Engineer: A tyrosine on one strand of the target lies near a helical methionine, and a binder tryptophan rests against both. The target is a GYD domain-containing protein from a Rhodospirillaceae bacterium, and the binder is an antibody Fv.

Target sequence: MIKMLTLAKYSPEALKGMVDNPMSRSDAVSKVFDGAGVKIHSIDFCMGDWDVVLIAEAETMDQYTAVILTIVSSGAIEDWKTYPLISDKEFTEGMKTANKLATGSAYKKPN

Starting binder: VH: EVQLVQSGAEVKKPGESLKISCKGSGYTFTDYDVGWVRQMPGKGLEWMGVIVFLWSFTRYSPSFQGQVTISADKSISTAYLQWSSLKASDTAMYYCARLSARIIDNKAVLSLDVWGKGTTVTVSS VL: QSVLTQPPSASGTPGQRVTISCSGSSSDLFILGIYWYQQLPGTAPKLFIYRNDKRASGVPDRFSGSKSGTSASLAISGLRSEDEADYYCAAVDVRRKRYVFGTGTKVTVL

Co-folded model of the target and the binder:
Amino acid sequence: MIKMLTLAKYSPEALKGMVDNPMSRSDAVSKVFDGAGVKIHSIDFCMGDWDVVLIAEAETMDQYTAVILTIVSSGAIEDWKTYPLISDKEFTEGMKTANKLATGSAYKKPN
Amino acid sequence: EVQLVQSGAEVKKPGESLKISCKGSGYTFTDYDVGWVRQMPGKGLEWMGVIVFLWSFTRYSPSFQGQVTISADKSISTAYLQWSSLKASDTAMYYCARLSARIIDNKAVLSLDVWGKGTTVTVSS
Amino acid sequence: QSVLTQPPSASGTPGQRVTISCSGSSSDLFILGIYWYQQLPGTAPKLFIYRNDKRASGVPDRFSGSKSGTSASLAISGLRSEDEADYYCAAVDVRRKRYVFGTGTKVTVL
Repeated sequence: MIKMLTLAKYSPEALKGMVDNPMSRSDAVSKVFDGAGVKIHSIDFCMGDWDVVLIAEAETMDQYTAVILTIVSSGAIEDWKTYPLISDKEFTEGMKTANKLATGSAYKKPN
Repeated sequence: EVQLVQSGAEVKKPGESLKISCKGSGYTFTDYDVGWVRQMPGKGLEWMGVIVFLWSFTRYSPSFQGQVTISADKSISTAYLQWSSLKASDTAMYYCARLSARIIDNKAVLSLDVWGKGTTVTVSS
Repeated sequence: QSVLTQPPSASGTPGQRVTISCSGSSSDLFILGIYWYQQLPGTAPKLFIYRNDKRASGVPDRFSGSKSGTSASLAISGLRSEDEADYYCAAVDVRRKRYVFGTGTKVTVL
């Protein structure tokens, strides 16, 4: 499973539509995500360069990309960025591996 | 039965207003977007625009922006295409079509899978 | 401006193979694949091919689609008189977020 952070900016048309007809955005998109097997961890909104913060999980990047492109192609999203997320545990294991390489413990001459 | 039923043929004069309809049945109307397609006599298909229910907005092709209004009444599962002042050049066949967005084999599929039979609009002096 | 260009006509005799090309003005038109619609005389268009090469439900297997680069093709093998129609390729312009139809090809069965 791959955990992803997506930052998105709504198009002006979508923002106006949401103000004109308010409803839960997570409820609105849940069919697309659930239908593709993409699990939403959270969807939150912010005021700044980006409008929405999505944390979700999928088995493959292809699966996630298809969901994002489906939503983007509707015209609702003006811009987006997606980042794969690395857990603290995964990051820590990476640091332990880097330490072994740096100290030479994994690189020893055979006897 | 999934279908889109369009309103009947219209004969109008330049300057008159017109609102034609497209009623969806046999499916949850707001689960799919509704697009409008113009076909002028002897010509090809032209995308006019779409009403997007999930995000509550309408998007138009540039040549139709400001020329027509796309709207809907969700309570009666009906989409509309509307002119405030018809021109002779608006003489055409107008189709509504359901835009289906699916994910098949991890690929997005965006197809016009159900079409109305069309509404003929004739605008003459 | 986003354009899908097709030859204006194609013809064949019954049993022949007819191929219709569809050329895109940019690669953006091919990101979500090419779709093909058949329009029989006096009727609404009907989806025949989706995502370059997949047949819609009920479409005979003598219809096939393919894609290479910024070009796509619809092939009709074993041409029949009932195949006489207009054929349109189509795509979503991801950059401009709208549906685009090709210029159309009239297929005549001689």

Analyst: Every structure and binding outcome here is a computed prediction, not a measurement. H: and L: mark the binder's heavy and light chains, unprefixed residues belong to the target, and numbering is sequential along each chain. Each round is compared with the parent sequence, the best design so far.

Engineer: The first round changes H:Trp55 to Leu and L:Ile31 to Met. The tryptophan, in CDR-H2, sits against Tyr10, Met18, Val29, Ile71 and Ala76, while the CDR-L1 isoleucine grazes Leu69. Is this worth synthesizing for tighter binding?

Analyst: No, it is predicted to bind far worse, with no reliable placement on the target. Leucine may be too small for that broad hydrophobic patch, but either substitution could be responsible.

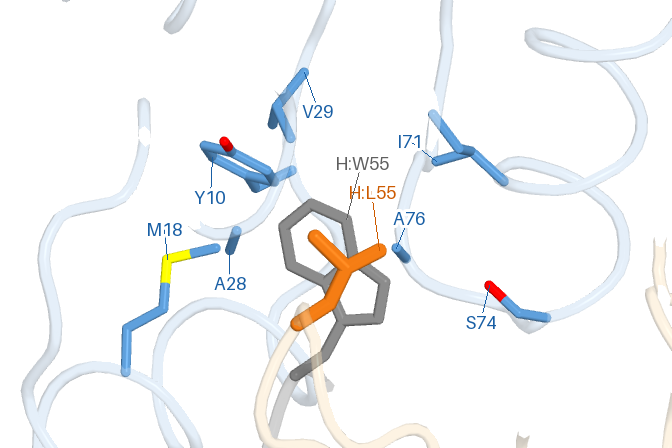
H:Trp55 to Leu near Tyr10, Met18 and Val29, with the old side chain gray, the new one orange and target residues blue. In every panel, a dashed line is a polar contact in that particular model; the text counts only contacts that most of the models share.

Engineer: Next is H:Trp55 to Phe alone, at the same patch. Is it a worse binder than the parent sequence?

Analyst: Yes, predicted binding is worse, and the docking is uncertain. An aromatic ring alone seems insufficient, perhaps because the patch needs tryptophan's larger surface.

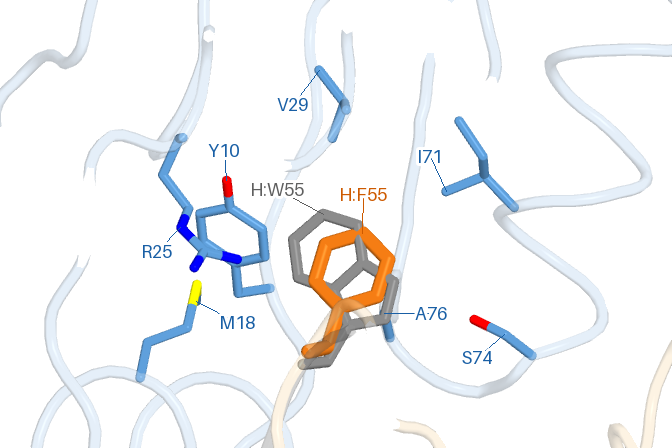
H:Trp55 to Phe beside Tyr10, Met18 and Ile71.

Engineer: In CDR-H3, H:Ile103 lies against Ala66 and Val67, and H:Asn106 against Asp62 and Gln63. Do H:Ile103 to Tyr and H:Asn106 to Phe together cost affinity?

Analyst: Yes, the predicted loss is large, and no dependable arrangement emerges. Two bulky rings may crowd this helix, though their effects cannot be separated.

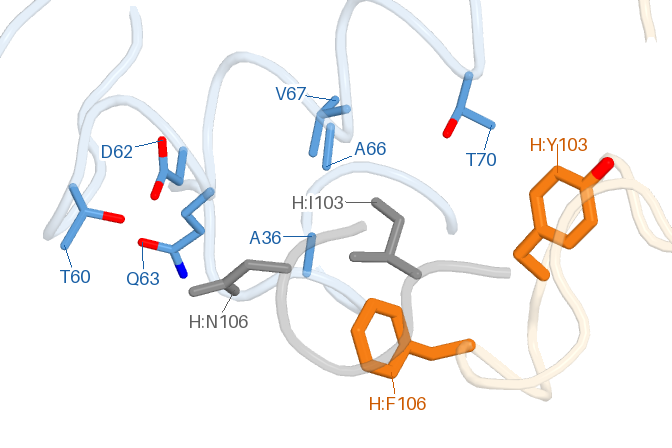
H:Ile103 to Tyr and H:Asn106 to Phe, overlaid on the earlier design's pose, near Asp62, Gln63, Ala66 and Val67.

Engineer: Would H:Asn106 to Gly, removing the side chain that meets Asp62 and Gln63, loosen the hold?

Analyst: Yes, the modelled hold is far looser, without a trustworthy pose. Glycine offers that polar pair no side chain and may also make the loop too flexible.

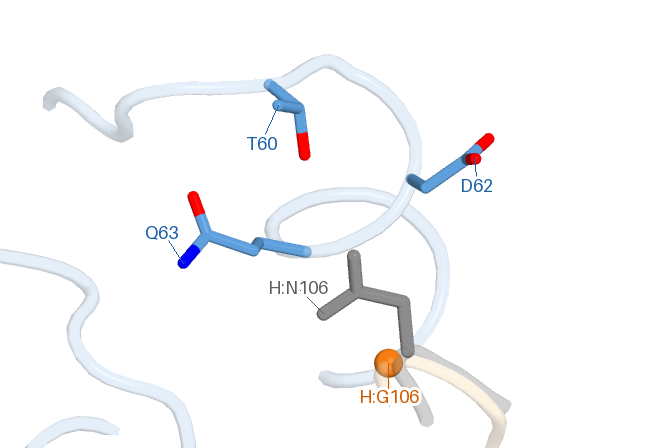
H:Asn106 to Gly near Asp62 and Gln63.

Engineer: Now H:Phe57 to Tyr comes with H:Ile103 to Leu. The CDR-H2 phenylalanine covers Glu13, Ala14, Gly75 and Ala76, and the isoleucine meets Ala66 and Val67. Is that pair worth making?

Analyst: No, binding is expected to be far worse, and the complex cannot be placed with confidence. Both substitutions look conservative, but an added hydroxyl or shifted branch could upset a close fit. This round cannot say which.

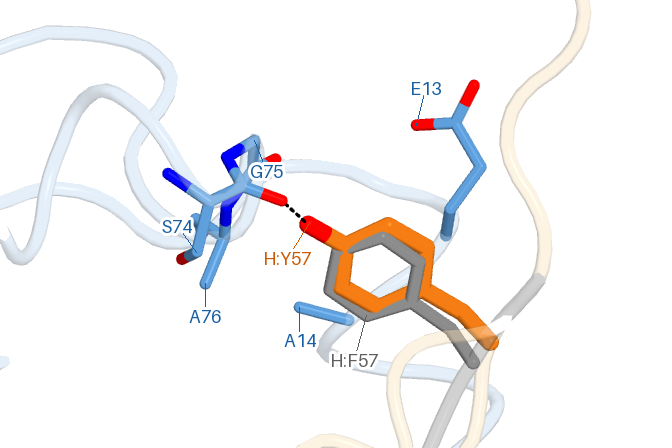
H:Phe57 to Tyr near Glu13, Ala14, Gly75 and Ala76.

Engineer: L:Leu32, in CDR-L1, rests on Leu69. Does L:Leu32 to Glu make a poorer binder?

Analyst: Yes, it is predicted to bind worse, and its position on the target is unresolved. A carboxylate probably pays for shedding water beside leucine, which offers no compensating charge.

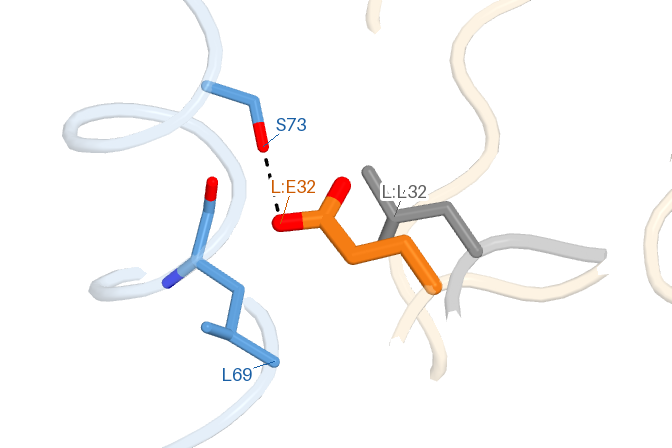
L:Leu32 to Glu near Leu69 and Ser73.

Engineer: H:Ser56, in CDR-H2, lies against Gly17 and hydrogen bonds to Asn21, while H:Asn106 meets Asp62 and Gln63. Is affinity lost with H:Ser56 to Tyr plus H:Asn106 to Val?

Analyst: Yes, computed affinity falls sharply, with no convincing docking. Tyrosine may not fit the serine's space, and valine puts a nonpolar group by polar neighbours. Neither explanation is tested separately.

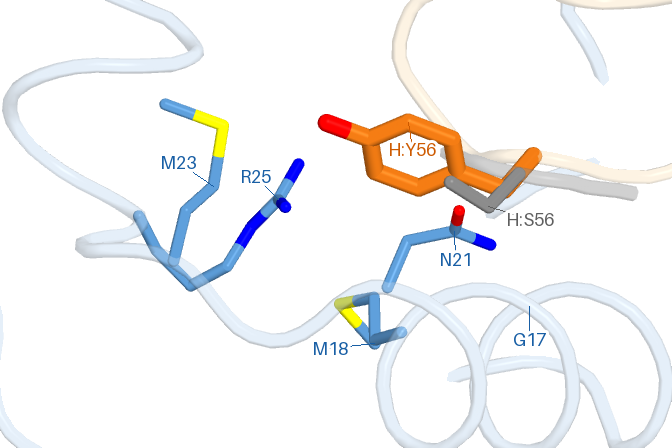
H:Ser56 to Tyr near Gly17, Met18 and Asn21.

Engineer: H:Leu99, at the base of CDR-H3, has no consistent contact with the target. Would H:Leu99 to Lys weaken the grip?

Analyst: No, it is predicted to tighten it, and this variant becomes the parent sequence. The lysine only brushes Ser73, which hardly explains the gain. Its long, polar-tipped side chain might suit the surroundings or alter how the loop sits.

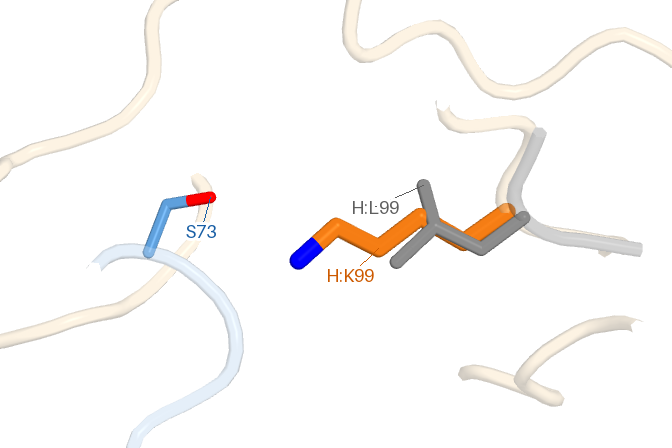
H:Leu99 to Lys near Ser73.

Engineer: The next round pairs H:Asn106 to His, by Asp62 and Gln63, with L:Lys97 to Thr. That CDR-L3 lysine currently contacts Val72 and Gly75 and hydrogen bonds to the backbone of Ile77 and Glu78. Is this one to synthesize?

Analyst: Probably not, since predicted binding is about unchanged, so the parent sequence stays. Histidine keeps the asparagine's partners, threonine retains only Gly75, and H:Trp55 gains a hydrogen bond to Ser74. Histidine may be an adequate polar stand-in and the lysine's bonds dispensable, although opposing effects could cancel.

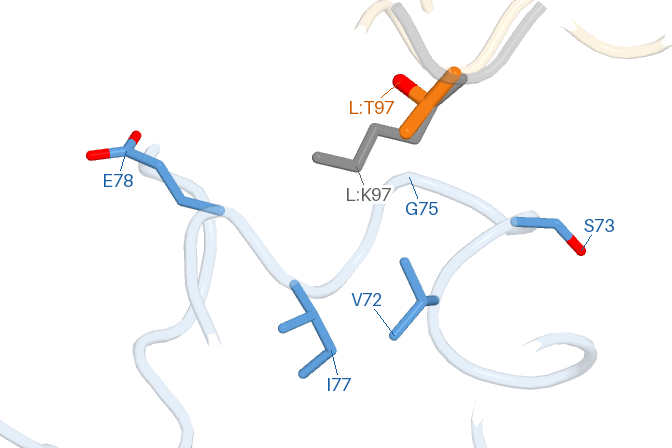
L:Lys97 to Thr near Val72, Gly75, Ile77 and Glu78.

Engineer: H:Asp31, in CDR-H1, forms a salt bridge with the target's Lys31. H:Trp55 now lies against Tyr10, Met18, Arg25, Val29 and Ala76. Is binding worse after H:Asp31 to Thr and H:Trp55 to Ser?

Analyst: Yes, far worse in the prediction, with no settled pose. The pair removes both a charge and a large hydrophobic surface. Losing the ring fits the earlier tryptophan results, but the salt bridge's share is unknown.

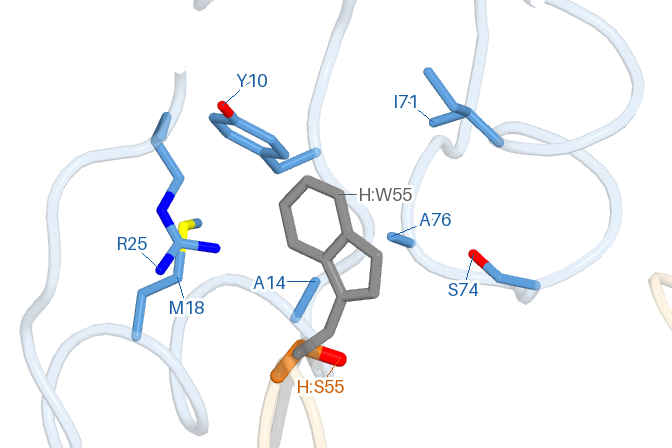
H:Trp55 to Ser, overlaid on the earlier design's pose, near Tyr10, Met18, Arg25 and Ala76.

Engineer: H:Leu54, in CDR-H2, touches Ala28. Does H:Leu54 to Met give up affinity?

Analyst: No, predicted affinity is about the same, and the parent sequence keeps leucine. Methionine reaches Val29 as well as Ala28, without evident benefit. This spot seems to accept either similarly sized nonpolar side chain.

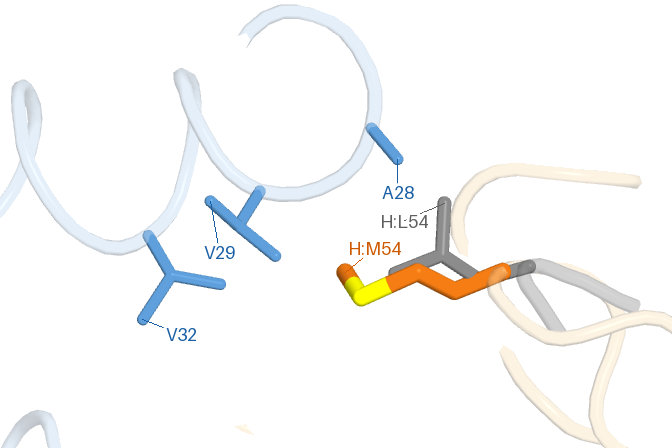
H:Leu54 to Met near Ala28 and Val29.

Engineer: Would you expect H:Phe57 to Asn, over Glu13, Ala14, Gly75 and Ala76, to loosen the hold?

Analyst: Yes, the computed hold weakens greatly, and no reliable complex results. Alanine and glycine leave a shallow surface that a flat nonpolar ring probably covers better than a short amide.

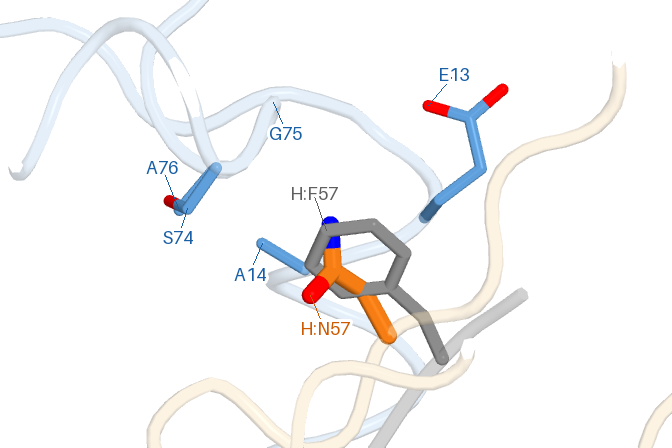
H:Phe57 to Asn near Glu13, Ala14, Gly75 and Ala76.

Engineer: Then take H:Phe57 to Tyr by itself, against those same residues. Does it merit synthesis?

Analyst: No, it is predicted to bind far worse, again with uncertain placement. The hydroxyl may lack room or a bonding partner. This substitution could account for the earlier result with H:Ile103 to Leu, so the leucine's own effect remains open.

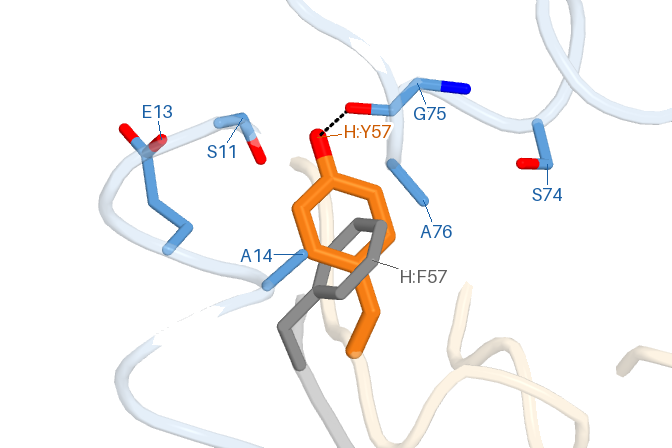
H:Phe57 to Tyr near Ser11, Glu13, Ala14 and Ala76.

Engineer: H:Leu110, in CDR-H3, only skims Thr70 and Ser73. L:Val94, in CDR-L3, skims Leu69, Val72 and Trp80. Do H:Leu110 to Val and L:Val94 to Leu give a worse binder?

Analyst: No, predicted binding is far better, and both substitutions join the parent sequence. H:Val110 settles against Ser73, and L:Leu94 against Val72 and Ser73. H:Trp55 gains a hydrogen bond to Ser74, H:Lys99 gains one to the Ser73 backbone, and H:Ala108 meets Leu69. L:Lys97 loses its backbone bonds to Ile77 and Glu78. Shrinking one side chain while enlarging the other may seat the helix more snugly, but the credit belongs to the pair.

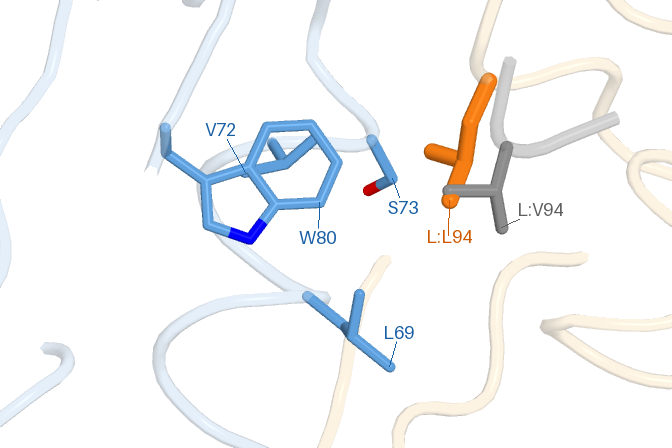
L:Val94 to Leu near Leu69, Val72, Ser73 and Trp80.

Engineer: With H:Val110 resting on Ser73, does H:Val110 to Asn lose affinity?

Analyst: Yes, the predicted drop is large, even though asparagine hydrogen bonds to Ser73. H:Lys99 loses its bond there, H:Ala108 leaves Leu69, and H:Arg59 stops packing against Gly75. New contacts, from the H:Leu54 backbone to Arg25, H:Trp55 to Ile71 and H:Ile103 to Ala36, apparently do not compensate. Compact nonpolar packing seems more useful here than an added hydrogen bond.

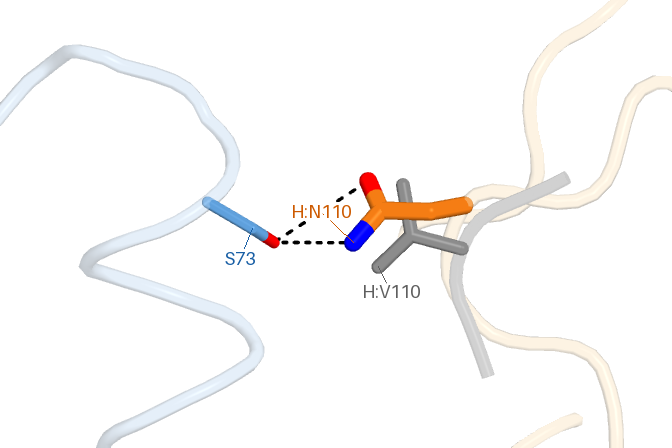
H:Val110 to Asn beside Ser73.

Engineer: H:Trp55 has its hydrophobic patch, Arg25 and the Ser74 bond, while H:Ala108, in CDR-H3, contacts Leu69 and Thr70. Would H:Trp55 to Phe with H:Ala108 to Leu slacken the hold?

Analyst: Yes, the modelled hold is far weaker. Phenylalanine keeps Tyr10, Met18 and Ala76 and adds Ala14 and Ile71, but loses Arg25, Val29 and the Ser74 bond. H:Leu108 keeps the alanine's partners, and H:Leu54 gains contacts with Arg25 and Val29. Packing disappears between H:Val110 and Ser73, L:Ile31 and Leu69, and H:Arg59 and Gly75. The smaller ring is a likely contributor, given its earlier result alone, and the leucine may also push the helix away.

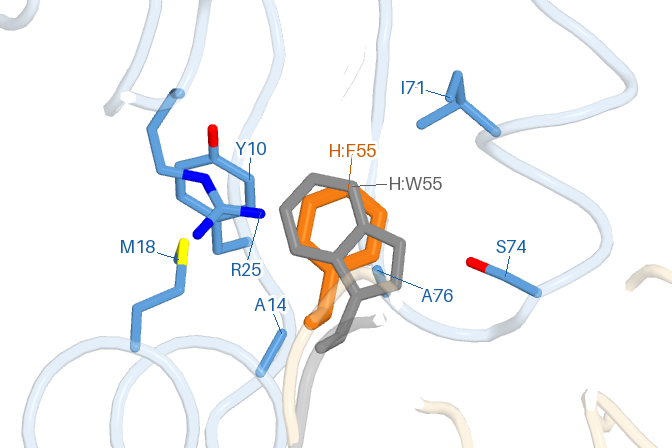
H:Trp55 to Phe near Tyr10, Met18, Ser74 and Ala76.

Engineer: Which design comes out best overall?

Analyst: The one carrying H:Leu99 to Lys, H:Leu110 to Val and L:Val94 to Leu. It is predicted to bind far better than the start, with moderate confidence in the modelled interface.

Final binder: VH: EVQLVQSGAEVKKPGESLKISCKGSGYTFTDYDVGWVRQMPGKGLEWMGVIVFLWSFTRYSPSFQGQVTISADKSISTAYLQWSSLKASDTAMYYCARKSARIIDNKAVVSLDVWGKGTTVTVSS VL: QSVLTQPPSASGTPGQRVTISCSGSSSDLFILGIYWYQQLPGTAPKLFIYRNDKRASGVPDRFSGSKSGTSASLAISGLRSEDEADYYCAAVDLRRKRYVFGTGTKVTVL

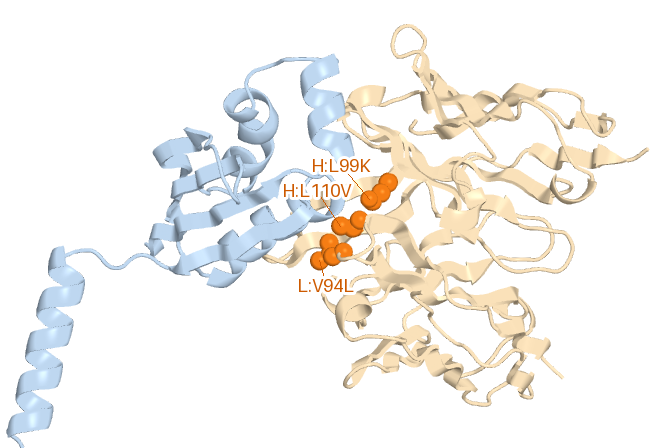
The whole final complex, with the target pale blue, the binder pale orange and side chains that differ from the start as orange spheres.

Engineer: What does this target want from a binder?

Analyst: The predictions favor large rings in CDR-H2: H:Trp55 against Tyr10, Met18 and Val29, and H:Phe57 over Ala14, Gly75 and Ala76. Nearby, H:Ser56 bonds to Asn21 and H:Arg59 pairs with Glu13, though neither contribution is isolated.

Around Val72 and Ser73, they favor the nonpolar combination of H:Val110 and L:Leu94, with H:Lys99 reaching the target backbone. Leu69 appears to suit a hydrophobic neighbour such as L:Leu32. Earlier along that helix, H:Ile103 covers Ala66 and Val67, and Asp62 and Gln63 seem to suit polar H:Asn106, or possibly histidine. H:Leu54 looks more tolerant, as may L:Lys97, despite its final salt bridge with Glu78.

The predictions argue against shrinking H:Trp55, making H:Phe57 more polar even by a hydroxyl, placing an acid at L:Leu32, reducing H:Asn106 to glycine, or trading the packing of H:Val110 for a hydrogen bond.